# Side-chain swaps in a minibinder against NPC intracellular cholesterol transporter 2

The target was NPC intracellular cholesterol transporter 2.

Target sequence: MRVLASTFLLLAFVAAAARAEPVQFKDCGSAVGVVKEVNVSPCPSQPCELHKGQSYSVNVTFTSNTESHSSTAEVYGILMGAEIPFHIPESDGCKSGISCPIQKDRIYSYLNKLPVKSIYPSIKLLVEWKLLDDQRKIIFCWRIPLQIKG

Starting binder sequence: SLSEEELQEEFLKLLAFAVKRIAKKQGEKNIEKVIREFLKLNPEIKGDLPKYSEEEIVEILKKLANQ

Modelled complex:
Amino acid sequence: MRVLASTFLLLAFVAAAARAEPVQFKDCGSAVGVVKEVNVSPCPSQPCELHKGQSYSVNVTFTSNTESHSSTAEVYGILMGAEIPFHIPESDGCKSGISCPIQKDRIYSYLNKLPVKSIYPSIKLLVEWKLLDDQRKIIFCWRIPLQIKG
Amino acid sequence: SLSEEELQEEFLKLLAFAVKRIAKKQGEKNIEKVIREFLKLNPEIKGDLPKYSEEEIVEILKKLANQ
Repeated sequence: MRVLASTFLLLAFVAAAARAEPVQFKDCGSAVGVVKEVNVSPCPSQPCELHKGQSYSVNVTFTSNTESHSSTAEVYGILMGAEIPFHIPESDGCKSGISCPIQKDRIYSYLNKLPVKSIYPSIKLLVEWKLLDDQRKIIFCWRIPLQIKG
Repeated sequence: SLSEEELQEEFLKLLAFAVKRIAKKQGEKNIEKVIREFLKLNPEIKGDLPKYSEEEIVEILKKLANQ
């Protein structure tokens, strides 16, 4: 082990540790698309700890398997099996980084915010995020665990 | 802007809404059972409502969920 070898390993380790990592997610019924990665910022470790009064960035990289003139996002909190509607500032996917009309076999980036309102309880939940095409087929559906904190 | 008391009222209404949907999903008629399980799984809620005891939270949520 030479000093140069140790220095190179430390630089590689630091660089890897400094990069934002995509979150691990579970598919929940993506029928006409495939999620490639989900990024939530800031989320230095999972489960993502979301603080009340802050807003978090969500970036979904996906491939569409359908053509669609529109796209609509629906977001839910899953609490003990129940779906609770979750507010997002923009439900139109075509205003959320997707150039519509959506074309088949193209890669897209879906970009939005996840605002955590001051009135939200300090709970553990799954967030479920769907994007629907103009026939309401699921382009993507993914879930991640979250912890809402004060 | 909302006062602290108004924020806690909206907070309690949101919890009651969630508990009602959980109870419906589970087919559970005993709303108090659902409330206590929910609070057990989410102990930090007590810190969200510092002026209320756990039993006060349960009773408020029972009333709101039955409306």

All structures and outcomes described here were predicted by computer, and none was measured.

## 1. p.Ile22Leu

Ile22, in the binder's first helix, rested against target residues Leu79, Met80 and Ala82. Swapping it for leucine was predicted to weaken binding greatly, so the starting design remained the current lead. Leu22 reached only Met80. Since the two side chains are isomers, the loss probably reflected shape: leucine branches one carbon farther from the backbone.

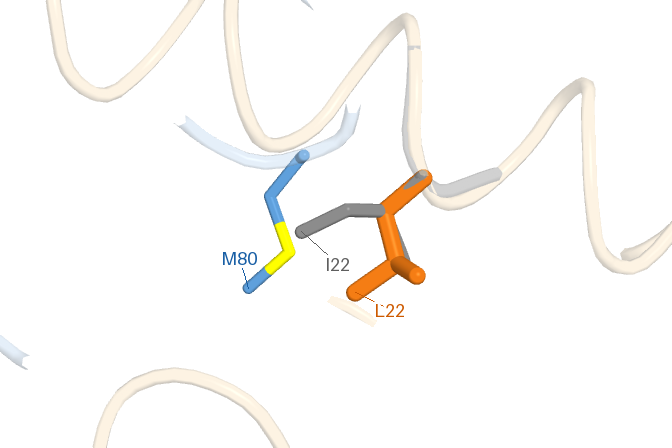
The p.Ile22Leu swap beside target Met80, with the old binder superimposed on the new pose, the old side chain gray, the new one orange and the target blue. The close-ups each come from a single predicted structure, whose polar contacts are dashed; the text goes by what most predictions agree on, which may be fewer bonds.

## 2. p.Glu10Met

Glu10, also in the first helix, lay against target Ile119. With methionine there, computed binding was essentially unchanged, and the swap was not kept. Met10 still touched Ile119, as binder Leu7 and Leu14 now did too. The carboxylate seemed dispensable, while extra nonpolar contact with Ile119 brought no evident benefit.

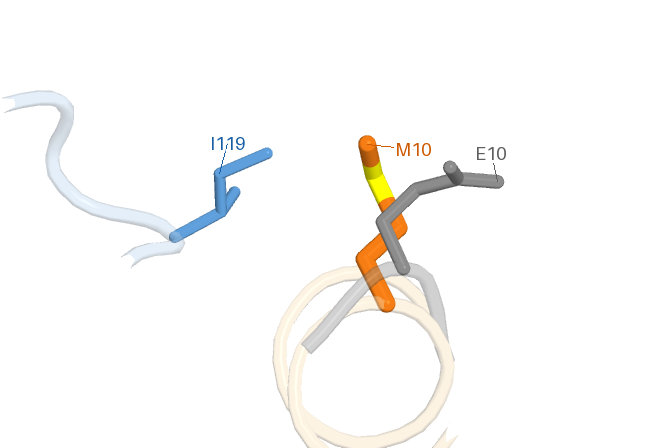
The p.Glu10Met swap beside target Ile119.

## 3. p.Ile22Ala

This candidate shortened binder Ile22, the partner of target Leu79, Met80 and Ala82, to alanine. It underperformed the current lead in silico. Ala22 retained only Met80, and binder Leu41 lost its own contact with that residue, although binder Leu7 gained target Ile119. A methyl group was probably too small to cover this hydrophobic patch.

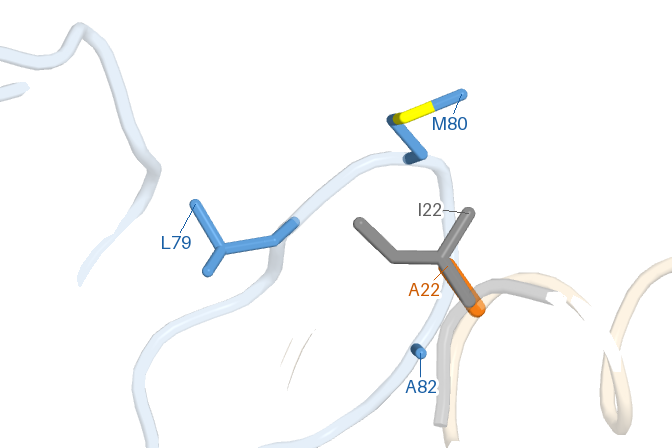
The p.Ile22Ala swap with target Leu79, Met80 and Ala82.

## 4. p.Asp48Ser

In the binder's third helix, Asp48 formed a salt bridge with target Lys52 and hydrogen bonds to the backbone and side chain of target Ser122. Computed binding went down sharply with serine, and the swap was discarded. Ser48 only grazed those partners. Binder Asn42 also lost its hydrogen bond to the target's Lys124 backbone, and binder Glu44 its salt bridge to target Lys149. Aspartate's charge and reach apparently supported a wider polar network.

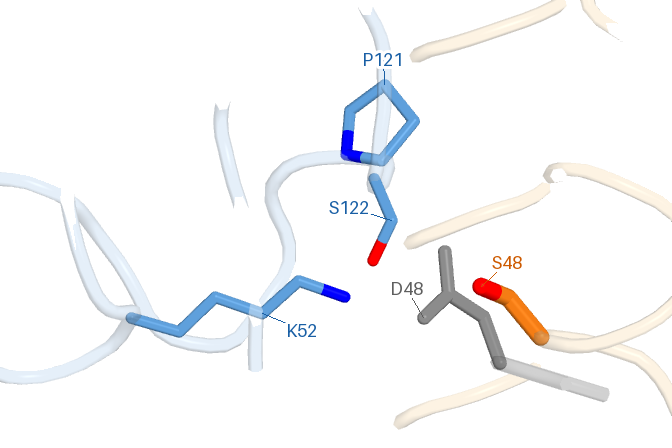
The p.Asp48Ser swap with target Lys52, Pro121 and Ser122.

## 5. p.Leu14Met

Leu14, in the binder's first helix, contacted target Tyr120. The methionine candidate performed much like the current lead in silico and did not replace it. Met14 touched target Ile119 as well as Tyr120, but a flexible chain of similar volume probably buried little additional surface.

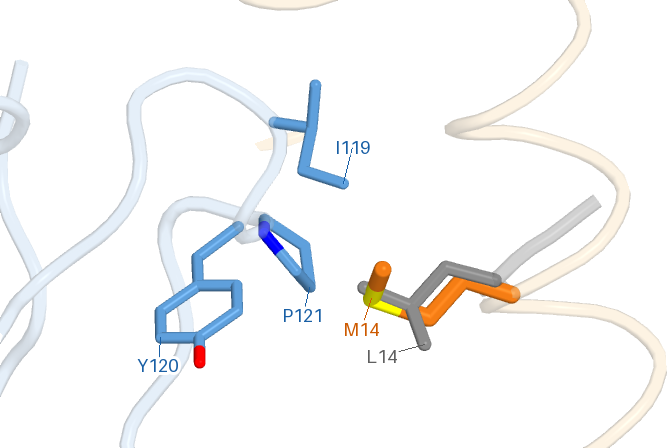
The p.Leu14Met swap with target Ile119, Tyr120 and Pro121.

## 6. p.Leu14Trp

The same leucine, lying against target Tyr120, was next changed to tryptophan. This swap was predicted to strengthen binding, and the candidate became the current lead. Trp14 kept Tyr120 and added target Leu79, Ile84, Phe86, Ile119, Pro121 and Ile123, while binder Ile45 gained Pro121. The broad indole ring probably filled a hydrophobic hollow between the target's strands and loops that neither leucine nor methionine could span.

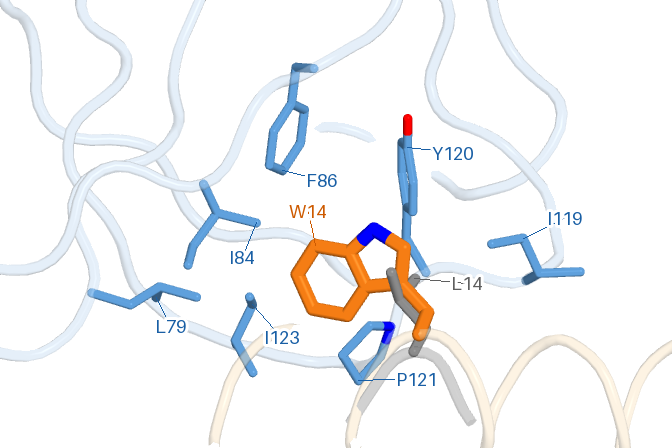
The p.Leu14Trp swap with target Leu79, Ile84, Phe86, Ile119, Tyr120, Pro121 and Ile123.

## 7. p.Arg21Tyr

Arg21, in the binder's first helix, hydrogen-bonded to the backbone of target Glu83 and lay along Ile84 and Pro85. Tyrosine was predicted to impair binding severely and was rejected. Tyr21 preserved those interactions and added packing against Glu83, but binder Trp14 lost target Leu79 and Ile84, and binder Phe17 lost Pro85. Accommodating the rigid ring may have unseated these neighbors.

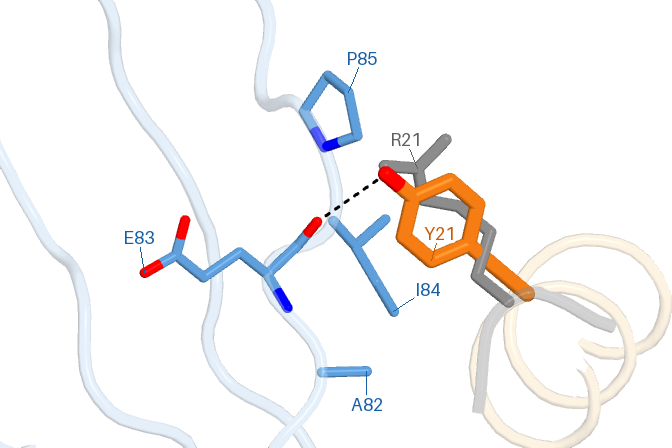
The p.Arg21Tyr swap with target Ala82, Glu83, Ile84 and Pro85.

## 8. p.Glu10Val

Valine replaced binder Glu10, next to target Ile119. Computed binding went down, so glutamate stayed. Val10 still touched Ile119, leaving the decline unexplained by contacts. As methionine had been tolerated earlier, valine's lower helix propensity was a more plausible cause than loss of charge.

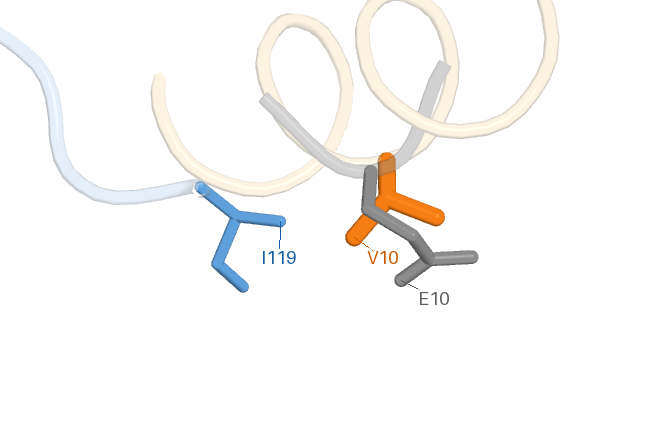
The p.Glu10Val swap beside target Ile119.

## 9. p.Phe17Tyr

Phe17, in the binder's first helix, covered target Ile84 and Pro85. Tyrosine made no appreciable difference to predicted binding and was not adopted. Tyr17 held Ile84 but lost Pro85, suggesting that an aromatic ring against Ile84 was sufficient here.

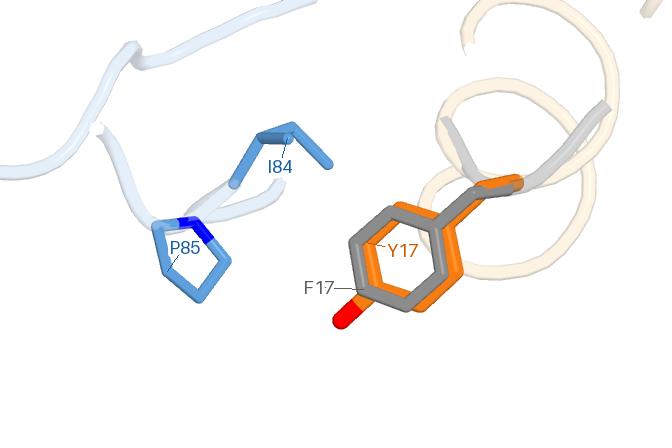
The p.Phe17Tyr swap with target Ile84 and Pro85.

## 10. p.Ala18Gln

Binder Ala18, which faced target Ile84 from the first helix, was changed to glutamine. The candidate underperformed the current lead by a wide margin in silico. Gln18 still met Ile84, but binder Trp14 lost target Leu79 and Ile119, and binder Leu15 lost target Pro121. The longer, polar side chain probably crowded a site where the helix needed to approach closely.

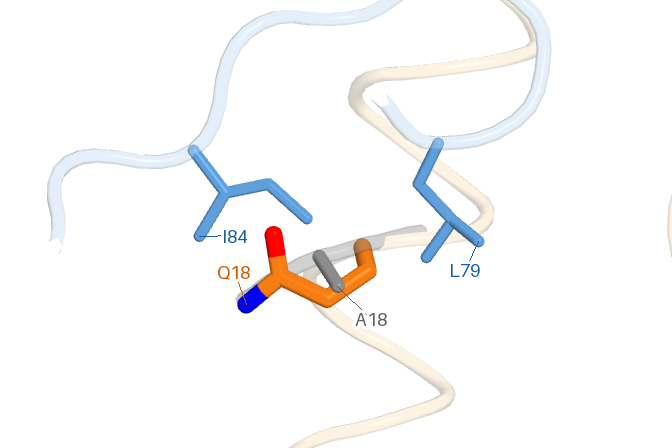
The p.Ala18Gln swap with target Leu79 and Ile84.

## 11. p.Arg21Ile

Isoleucine took the place of binder Arg21, which bonded to the target's Glu83 backbone and touched Ile84 and Pro85. Computed binding held steady, and the current lead stood. Ile21 contacted only Ile84, implying that the hydrogen bond and positive charge contributed little overall.

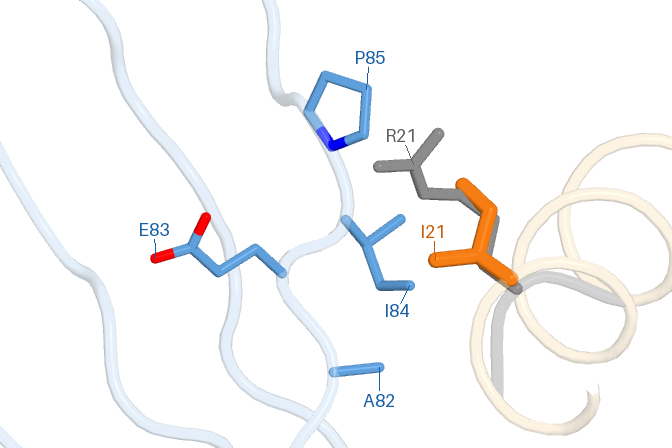
The p.Arg21Ile swap with target Ala82, Glu83, Ile84 and Pro85.

## 12. p.Arg21Lys

Swapping binder Arg21 for lysine preserved the charge beside its target partners Glu83, Ile84 and Pro85. This candidate roughly matched the current lead in silico and was set aside. Like isoleucine, Lys21 kept only Ile84, so the hydrocarbon part of the side chain may have supplied what was needed.

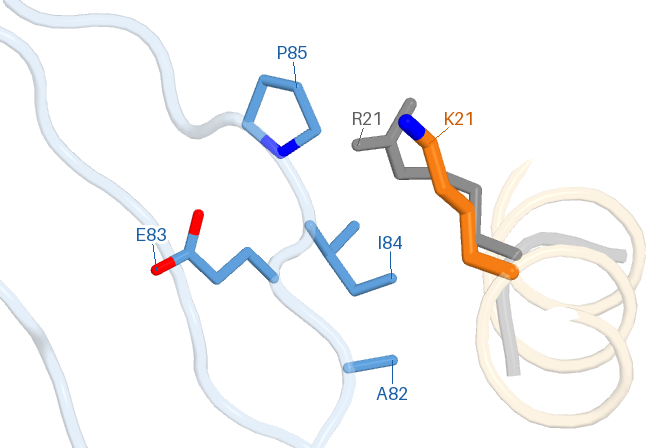
The p.Arg21Lys swap with target Ala82, Glu83, Ile84 and Pro85.

## 13. p.Phe38Leu

From the binder's second helix, Phe38 pressed against target Leu79, Met80 and Ile123. The leucine candidate outperformed the current lead in silico and succeeded it, carrying Trp14 forward. Leu38 kept Leu79 and Met80 but gave up Ile123, and binder Ile45 lost target Pro121. These losses did not explain the gain, though a smaller residue may have fitted more easily on a surface shared with Trp14.

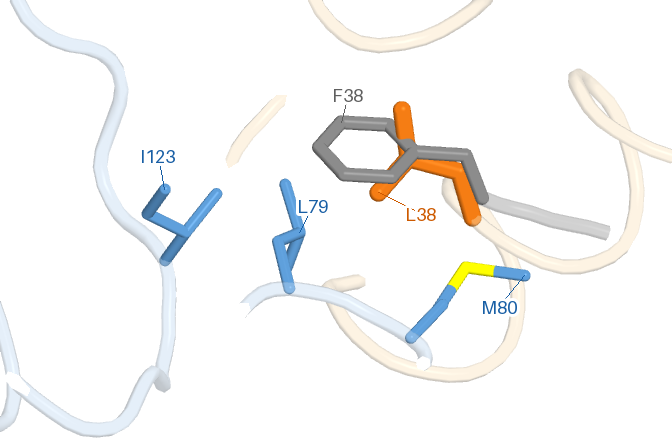
The p.Phe38Leu swap with target Leu79, Met80 and Ile123.

## 14. p.Gln26Val

Gln26, late in the binder's first helix, only brushed target Met80. Valine left predicted binding about where it was and was not retained. Val26 was similarly peripheral, which probably accounted for the tolerance. Elsewhere, binder Leu7 met target Ile119, binder Asp48 met target Pro121, and binder Glu44 formed a salt bridge with target Lys149, all without net benefit.

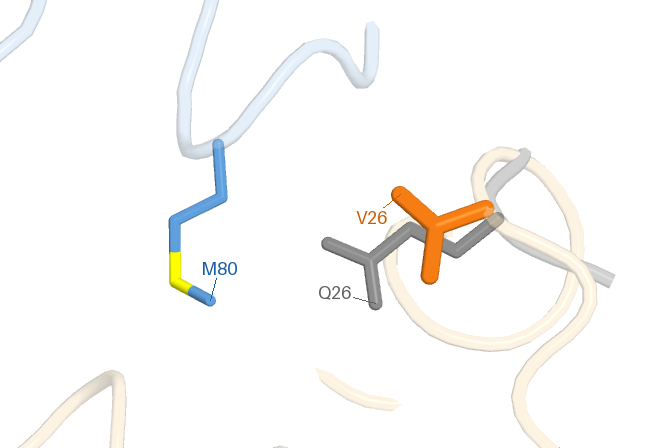
The p.Gln26Val swap beside target Met80.

## 15. p.Phe11Met

Phe11, in the binder's first helix, sat against Tyr120 and Pro121 in a target loop. Computed binding went up with methionine, which joined Trp14 and Leu38 in the current lead. Met11 kept Pro121 and exchanged Tyr120 for Ile119. A slimmer side chain may have followed the loop's contour better than the phenyl ring.

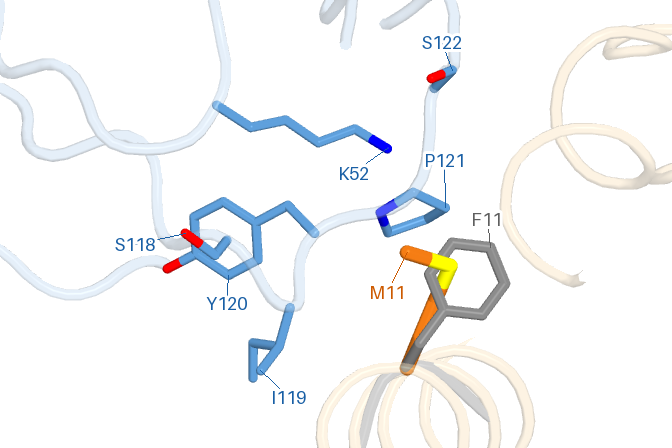
The p.Phe11Met swap with target Lys52 and Ser118 through Ser122.

## 16. p.Met11Val

The binder's new Met11, in contact with target Ile119 and Pro121, was changed to valine. The swap was neutral in silico, and methionine stayed. Val11 kept both partners, while binder Leu7 gained Ile119 and binder Asp48 gained Pro121. The site thus seemed to suit a nonpolar residue smaller than phenylalanine, without requiring methionine itself.

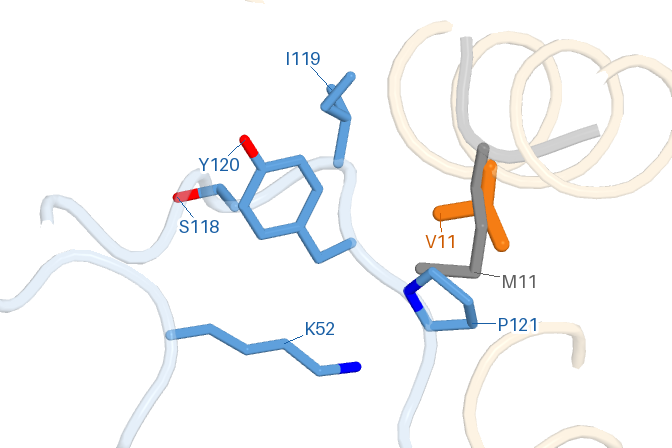
The p.Met11Val swap with target Lys52 and Ser118 through Pro121.

## 17. p.Phe17Tyr

Binder Phe17, still against target Ile84 and Pro85, was again swapped for tyrosine, now alongside Met11 and Leu38. Computed binding scarcely moved, and phenylalanine was retained. This time Tyr17 kept both contacts, so the added hydroxyl appeared to be tolerated without contributing.

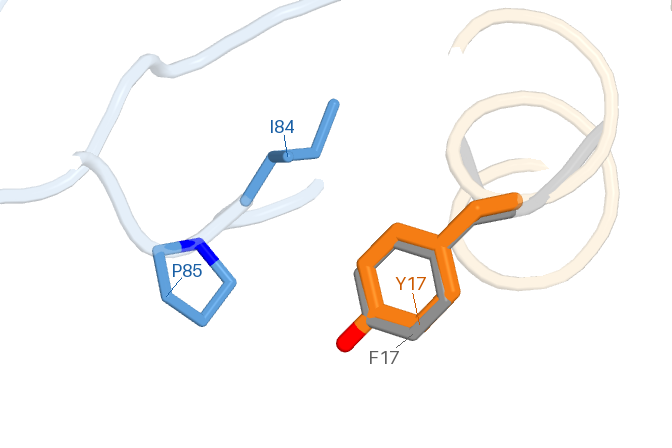
The p.Phe17Tyr swap beside target Ile84 and Pro85.

## 18. p.Leu41Asn

Leu41, in the binder's second helix, leaned on target Met80. Asparagine was predicted neither to improve nor to impair binding noticeably, and the current lead was unchanged. Asn41 made only glancing contact with target Met80 and Lys124. Binder Ile22, Glu37 and Leu38 may already have covered Met80 adequately.

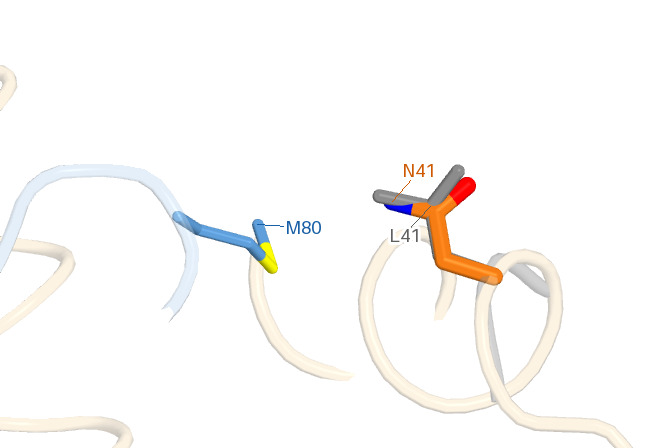
The p.Leu41Asn swap beside target Met80.

## 19. p.Arg21Met

Methionine replaced binder Arg21, which still bonded to the target's Glu83 backbone and rested on Ile84 and Pro85. The candidate was about level with the current lead in silico and was not taken forward. Met21 touched only Ile84. Together with isoleucine and lysine, it suggested that tyrosine's penalty had arisen from its ring rather than from the loss of arginine.

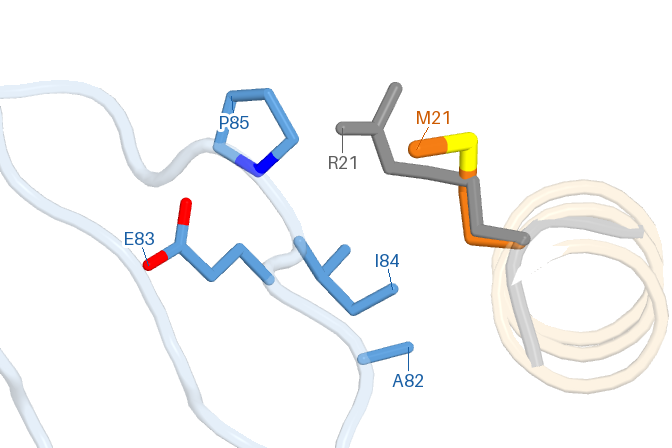
The p.Arg21Met swap with target Ala82, Glu83, Ile84 and Pro85.

## The resulting design and the target's preferences

The best design was candidate 15, which combined p.Phe11Met, p.Leu14Trp and p.Phe38Leu and far outperformed the starting binder in silico. Its interface was predicted with confidence.

Final binder sequence: SLSEEELQEEMLKWLAFAVKRIAKKQGEKNIEKVIRELLKLNPEIKGDLPKYSEEEIVEILKKLANQ

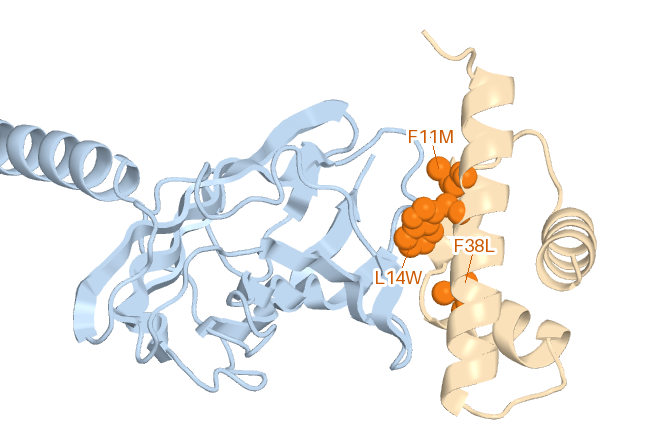
The whole final complex, with the target pale blue, the binder pale orange and the side chains that differ from the start as orange spheres.

The predictions favored a closely fitted hydrophobic face on the binder's first helix. At its center, a large aromatic residue, Trp14, bridged the target's Leu79–Phe86 and Tyr120–Ile123 segments. Around it, they favored a small alanine at 18, isoleucine at 22, and nonpolar residues smaller than phenylalanine at 11 (methionine or valine) and, in the second helix, at 38 (leucine). On the polar side, they favored aspartate at binder position 48, paired with target Lys52 and Ser122.

Binder positions 17, 26 and 41 tolerated the swaps tried, as did position 21 for the nonaromatic ones. The changes to avoid, according to the predictions, were leucine or alanine at 22, glutamine at 18, tyrosine at 21, serine at 48 and valine at 10. Added contacts at the rim counted for little, and computed binding appeared to depend chiefly on filling the central hydrophobic site without crowding it while keeping the polar network around Asp48 intact.